Biochemist: Which surface of the target does the binder cover?

Structural biologist: The target is a thioesterase from an unclassified Nocardioides, possibly one domain of it. The binder, a nanobody, covers a helix near the N-terminus, the end of another helix, and neighbouring strands and loops. Structures and binding effects here, however believable, are computed rather than measured.

Biochemist: The target sequence is: MADLPERLAAIFADPPCAASLSTRVLDTRLRVAEPDATADAAHFSLELPQEAFGATGTAESYYLFLAASKALSGHVWAMYGDPGSEIESSMSLFSSVREPGTLTLTTEVLKKGRTIAFFRVTIQQNRKVIAECRSTRVFQA

The starting nanobody, numbered sequentially along its chain, is: QVQLQESGGGLVQPGGSLRLSCAASGSISDFNSLGWYRQPPGKQREWVATINRRDSTLYADSVKGRFAISRDNAKNTVYLQMNDLKPEDTAVYYCNAFTLLGESWGQGTQVTVSS

Predicted complex (target, then binder):
């Protein structure tokens, strides 16, 4: 879909078009990034604000998870017009993030069925994978 | 097979209004999203507006505030209300429907905005 990048940008530029209610609780400072989104993958940059860091000096896992969820919901909304209902979600943290800065996120479609689909979000710092999220979503009433 | 048929195109003056309709041969409630695209003369097709199953809407910047997408599930019809039309809105307008498994397109309806 040649217009997918434009739709994705519109979702992230207009808060009333928010892909998930959870993103209204925290400002994740998520930006659509290169390369341009496709039906299989989308790319984002995440600028970590001071609010993302807890008492231990590391980025809070819930902030990273919220950013991943927002990125995926935006990508899915841009593709299908519906972020779906999440029925399973998990996150593995491989490394701590100890300094403010830019992370990159990649959202991927792993498998599509008729009414259920499986997704992954990979979070990187300096081209190293620091976290991976999985999400299963159901589409249809 | 679901078929989509656009209607309501025509010639209109700048500043005018037009309402496009897209009739579906099956239930539109079966689609995750419904939308409008347009192809200006000599240009690639571009996205205009989308409405999802829960009536959330999304618009391209070039039409935001002037166009409104809506649907009527009982009539299996999607609408595009176009207000404050400009010469750059001249295009063939296409209706589109999505599921996870695929998409359907209409044949298009011509909209011409000229003095």
């Amino acid at each position: 879909m040649a217009d997918l990048p434009e739709r994705l940008a519109a979702i992230f530029a207009d808060p009333p078009c928010a892909a998930s209610l959870s993103t209204r609780v925290l400002d994740t400072r998520l930006r659509v990034a290169e390369p341009d989104a496709t039906a299989d993958a989308a790319h984002f940059s995440l600028e970590l604000p001071q609010e993302a860091f807890g008492a231990t000096g590391t980025a809070e896992s819930y902030y990273l998870f919220l950013a991943a969820s927002k990125a995926l919901s935006g990508h899915v909304w841009a593709m299908y017009g519906d972020p779906g209902s999440e029925i399973e979600s998990s996150m593995s943290l491989f490394s701590s993030v100890r300094e403010p800065g830019t992370l990159t996120l990649t959202t991927e479609v792993l498998k599509k069925g008729r009414t259920i689909a499986f997704f992954r979000v990979t979070i990187q710092q300096n081209r190293k994978v620091i976290a991976e999220c999985r999400s299963t979503r159901v589409f249809q009433a | 097979q679901v078929q989509l048929q656009e209607s309501g195109g025509g010639l209109v003056q700048p500043g005018g209004s037009l309402r496009l309709s897209c009739a579906a041969s099956g239930s539109i409630s079966d689609f995750n999203s419904l939308g409008w695209y347009r192809q200006p003369p000599g240009k690639q097709r571009e996205w205009v507006a989308t409405i999802n199953r829960r009536d959330s809407t999304l618009y391209a910047d070039s039409v935001k505030g002037r166009f409104a997408i809506s649907r009527d599930n009982a009539k299996n019809t999607v609408y595009l209300q176009m207000n404050d039309l400009k010469p750059e809105d001249t295009a063939v307008y296409y209706c589109n429907a999505f599921t996870l498994l695929g998409e359907s397109w209409g044949q298009g309806t011509q909209v011409t905005v000229s003095s």

What does editing its Leu100 to Phe do?

Structural biologist: In CDR3, Leu100 rests against the target's Tyr80, Thr115 and Phe139. The candidate ranks about the same and is not kept. The ring also reaches target Lys112, Arg114 and Ala117, with a backbone hydrogen bond to Lys112, but these additions bring no predicted gain.

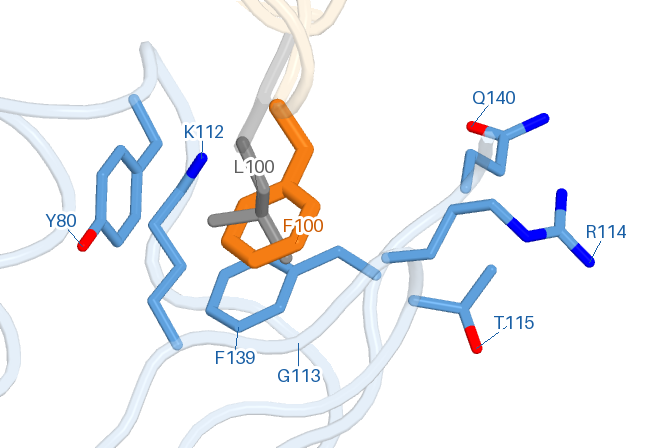
Leu100 to Phe near target Tyr80, Thr115 and Phe139, with the old side chain gray, the new orange and target residues blue. These views use one predicted model apiece and draw its polar contacts as dashes; some don't hold up in repeat predictions, and the text doesn't count them.

Biochemist: What about Asn52 to Ile with Leu58 to Val?

Structural biologist: Both lie in CDR2 and touch target Trp77. Asn52 also hydrogen-bonds to the target's Gly81 backbone, while Leu58 meets its Ile11. The predicted effect is negative. No reliable binding mode emerges, perhaps because isoleucine's side chain cannot make that bond.

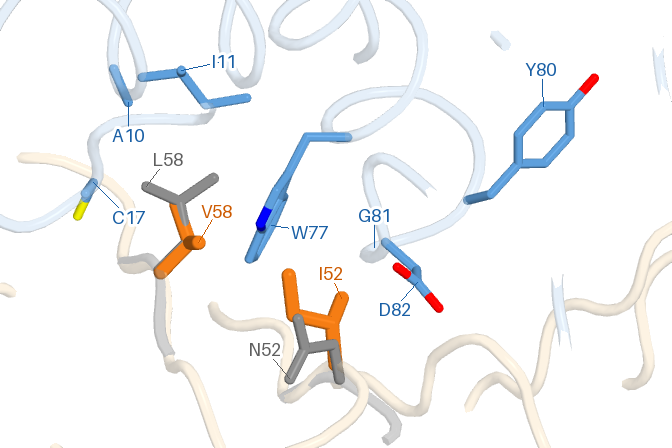
Asn52 to Ile and Leu58 to Val, overlaid on the earlier pose near target Ile11, Trp77 and Gly81.

Biochemist: And Asn52 to Ile, Leu58 to Tyr and Leu100 to Gly?

Structural biologist: These alter the contacts with target Gly81, Trp77 and Tyr80 together. The candidate ranks lower. Its placement is uncertain, and no single edit can be blamed.

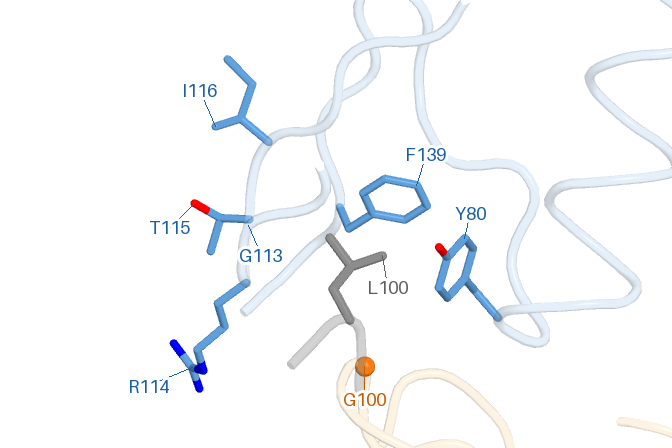
Leu100 to Gly near target Tyr80, Thr115 and Phe139.

Biochemist: Ser56 to Leu with Leu100 to Phe?

Structural biologist: Ser56, in CDR2, grazes target Trp77, and Leu100 meets Tyr80. This pair ranks lower, without a dependable pose. Since Phe100 alone is neutral, the bulkier Leu56 is the likelier cause.

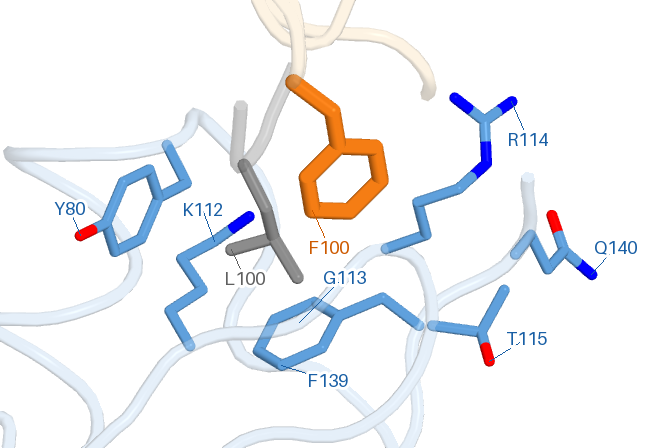
Leu100 to Phe beside target Tyr80, Lys112 and Phe139.

Biochemist: How does Asn52 to Lys fare alone?

Structural biologist: Asn52 sits against target Trp77 and bonds to the Gly81 backbone. The predicted effect is negative, and the binder finds no settled position. A short, neutral amide probably fits here better than a long, charged chain.

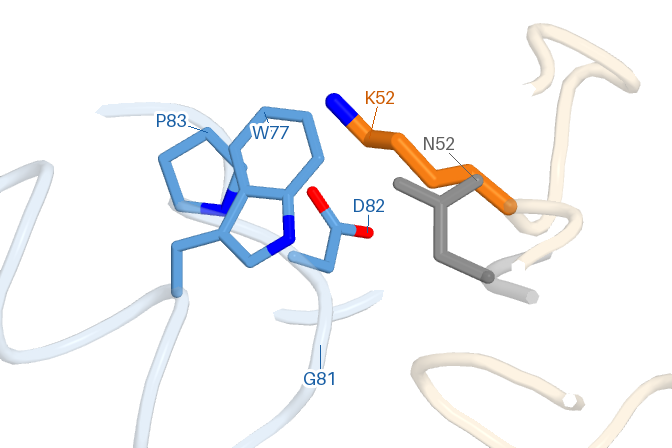
Asn52 to Lys near target Trp77, Gly81 and Asp82.

Biochemist: Take Asn32 to Tyr, Thr50 to Tyr and Thr57 to Ile.

Structural biologist: Asn32, in CDR1, touches target Tyr80. In CDR2, Thr50 brushes target Arg7 and Trp77, while Thr57 has no lasting contact. The candidate ranks lower. The added bulk may crowd the interface, though no trustworthy pose shows where.

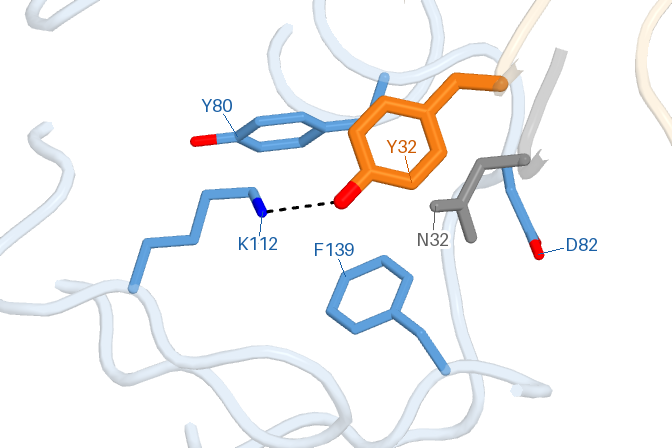
Asn32 to Tyr near target Tyr80, Asp82 and Phe139.

Biochemist: What if Asn32, Arg53 and Leu58 all become Tyr?

Structural biologist: On the target, Asn32 meets Tyr80, Arg53 meets Gln140, and Leu58 meets Ile11 and Trp77. The predicted effect is negative. Docking is unresolved, so a poor fit of the rings is only a guess.

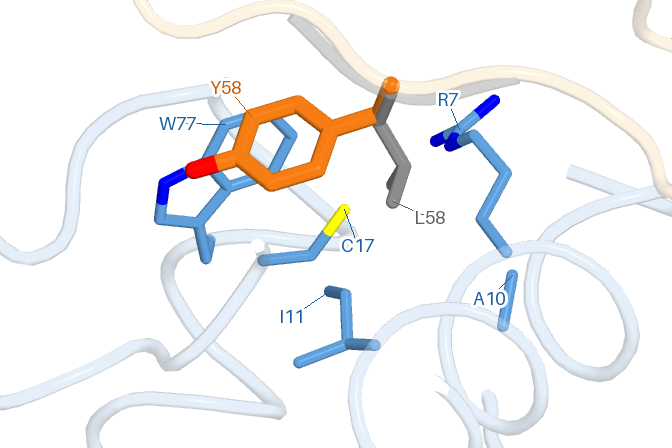
Leu58 to Tyr, overlaid on the earlier pose near target Ala10, Ile11 and Trp77.

Biochemist: And Leu58 to Val by itself?

Structural biologist: Leu58 lies against target Ile11 and Trp77. The ranking is essentially unchanged, so the start remains the running best. Valine keeps both contacts and adds Ala10, suggesting that either aliphatic side chain suits this hydrophobic patch. That points to Ile52 as the trouble in the earlier pair.

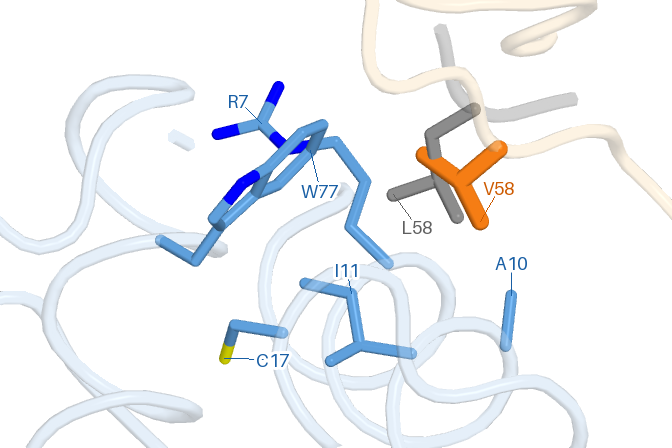
Leu58 to Val beside target Ala10, Ile11 and Trp77.

Biochemist: What about Leu100 to Phe with Leu101 to Gln?

Structural biologist: Leu100 touches target Tyr80, Thr115 and Phe139, and Leu101 lies along the target loop at Gly113 and Arg114. The candidate ranks higher and becomes the running best. Phe100 spreads out as before, and Gln101 hydrogen-bonds to the Arg114 backbone. The binder's Asn32 gains a bond to the Tyr80 backbone, while Asn52 loses its bond to Gly81. As Phe100 alone is neutral, glutamine probably helps by pairing with exposed backbone, perhaps in concert with the ring.

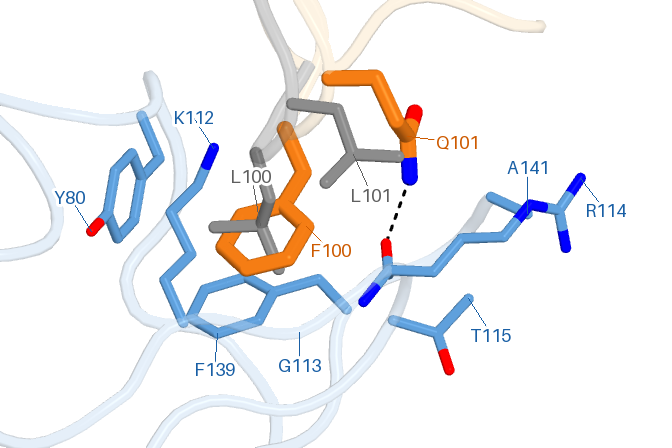
Leu100 to Phe and Leu101 to Gln near target Tyr80, Gly113 and Arg114.

Biochemist: From there, Leu58 to Trp and Phe100 to Glu?

Structural biologist: Leu58 covers target Ile11 and Trp77, and Phe100 nestles among Tyr80, Ala117 and Phe139. The predicted effect is strongly negative, with no credible pose. Burying a charge could be costly, as could tryptophan's size, and the two cannot be separated.

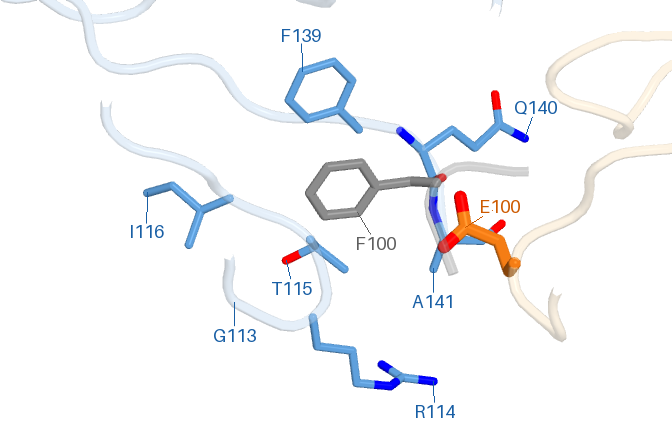
Phe100 to Glu, overlaid on the earlier pose near target Arg114, Thr115 and Phe139.

Biochemist: Phe98 to Met?

Structural biologist: In the running best, this CDR3 residue touches target Met1, Met79 and Tyr80. The candidate ranks higher, and Met98 is carried forward. It retains only Tyr80, so the contacts do not explain the gain, though a flexible chain may fit more easily.

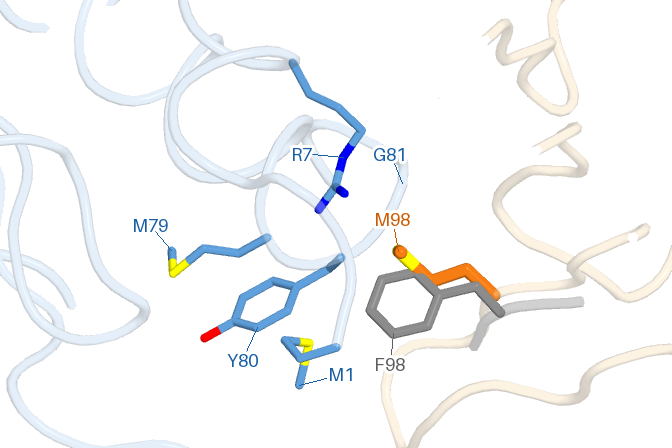
Phe98 to Met near target Met1, Met79 and Tyr80.

Biochemist: Tyr59 to Val?

Structural biologist: Tyr59, in CDR2, only skims target Ala10. The edit's predicted effect is negative. Valine makes no persistent target contact, but so small a loss explains little; tyrosine may instead support the binder's own structure.

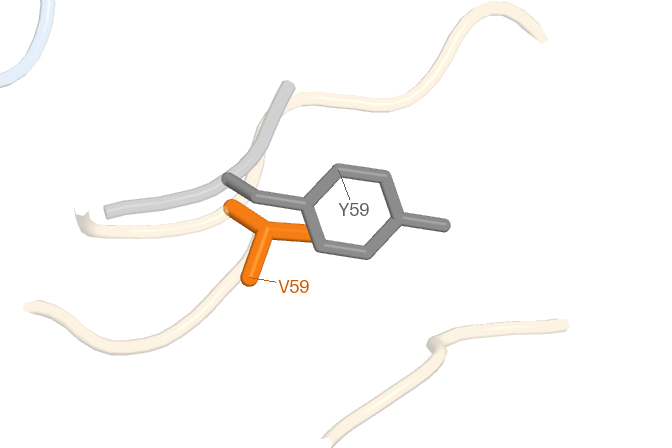
Tyr59 to Val, with no target residue close enough to be drawn.

Biochemist: Asn32 to Leu with Ser56 to Thr?

Structural biologist: Asn32 bonds to the target's Tyr80 backbone and touches Gly81 and Asp82, while Ser56 now rests on Trp77. This candidate ranks far lower. No convincing arrangement emerges, and either the lost bond or threonine's extra methyl could be responsible.

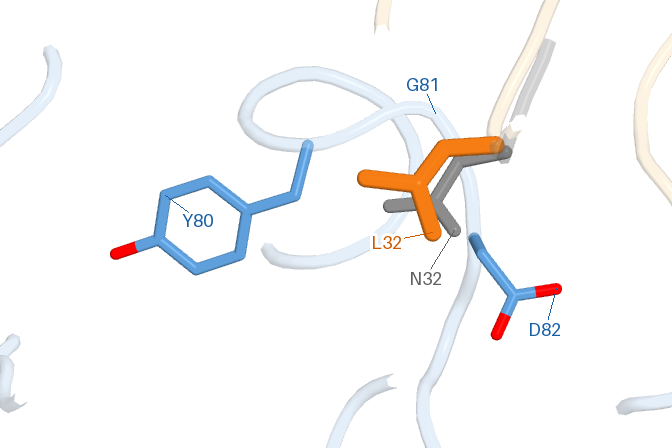
Asn32 to Leu, overlaid on the earlier pose near target Tyr80, Gly81 and Asp82.

Biochemist: And Asn32 to Pro with Phe100 to Leu?

Structural biologist: Both original residues engage target Tyr80, Asn32 by its hydrogen bond and Phe100 by its ring. The candidate ranks lower. Pro32 touches only Asp82, Leu100 gives up Arg114, Ala117 and Phe139, and the salt bridge from binder Lys64 to target Asp14 disappears. Either edit may loosen the fit.

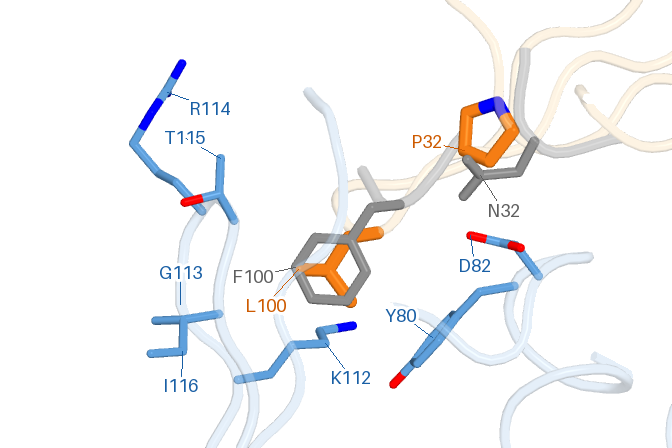
Asn32 to Pro and Phe100 to Leu near target Tyr80, Asp82 and Lys112.

Biochemist: Phe100 to Gly alone?

Structural biologist: Phe100 spans the target from Tyr80 to Lys112 and Phe139. The predicted effect is negative and large. Glycine merely brushes Arg114, and binder Asn32 loses its contacts too. New contacts, from binder Thr50 to Trp77 and Arg53 to Asp82, do not compensate. A large hydrophobic side chain here seems to anchor the interface.

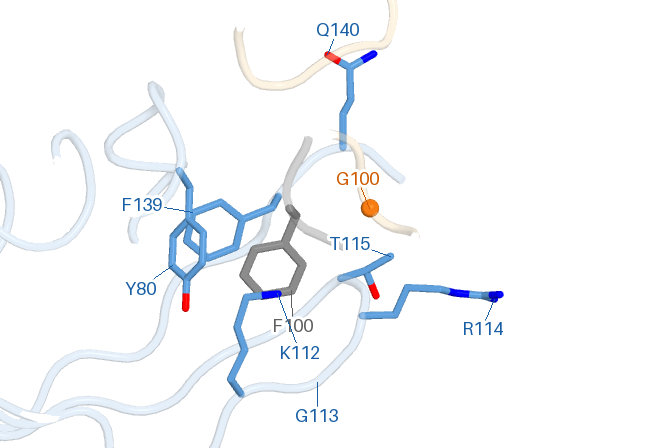
Phe100 to Gly near target Tyr80, Arg114 and Phe139.

Biochemist: What about Asn32 to Leu, Arg54 to His and Thr99 to Gly?

Structural biologist: Asn32 bonds to the target's Tyr80 backbone, Arg54 in CDR2 forms a salt bridge with Asp82, and Thr99 in CDR3 grazes Tyr80. The candidate ranks higher and becomes the running best. Leu32 lies against Tyr80, Asp82 and Phe139, while His54 and Gly99 hardly reach the target. The binder's Ser33 and Asn52 regain bonds to the Tyr80 and Gly81 backbones, and its Thr50 meets Trp77. Leucine may suit the aromatic patch, but no edit is isolated. Its tolerance here casts suspicion on Thr56 in the earlier pair.

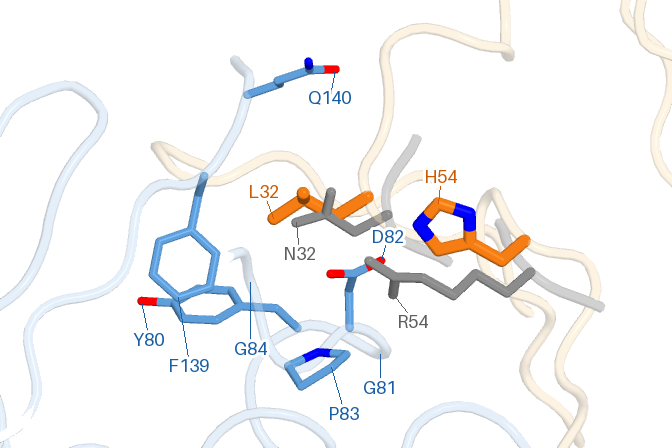
Asn32 to Leu and Arg54 to His near target Tyr80, Asp82 and Phe139.

Biochemist: Which design is best overall?

Structural biologist: That last candidate, carrying Leu32, His54, Met98, Gly99, Phe100 and Gln101. It ranks far higher than the start, with moderate confidence in its predicted interface.

Its sequence is: QVQLQESGGGLVQPGGSLRLSCAASGSISDFLSLGWYRQPPGKQREWVATINRHDSTLYADSVKGRFAISRDNAKNTVYLQMNDLKPEDTAVYYCNAMGFQGESWGQGTQVTVSS

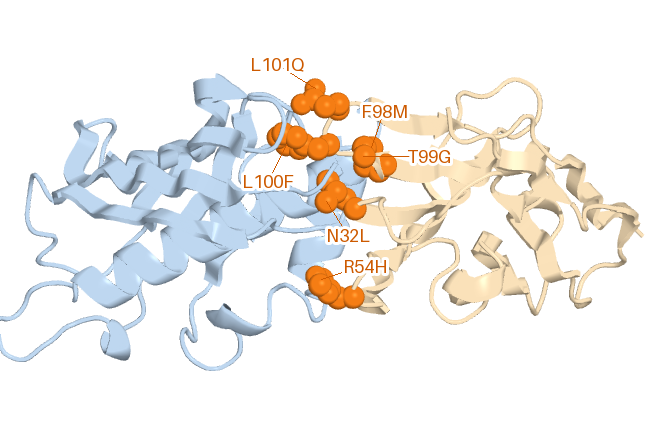
The whole final complex, with the target pale blue, the binder pale orange and side chains differing from the start as orange spheres.

Biochemist: So what does this target want from a binder?

Structural biologist: The predictions favor hydrophobic side chains around target Tyr80: Phe100, Met98 and, with its accompanying edits, Leu32. They favor small polar residues at binder positions 33 and 52 for the Tyr80 and Gly81 backbone, and glutamine at 101 for the Gly113 and Arg114 backbone. Leucine or valine at 58 suits target Ile11 and Trp77. The binder's framework Tyr37, Trp47 and Lys64 hold the target's N-terminal region, while its Arg53 pairs with Asp82 and Gln140, though these roles are not tested separately.

They disfavor glycine at binder position 100, lysine at 52 and valine at 59. On evidence from combined edits only, they also argue against isoleucine at 52, anything larger than serine at 56, aromatic rings at 32 or 58, and glutamate at 100.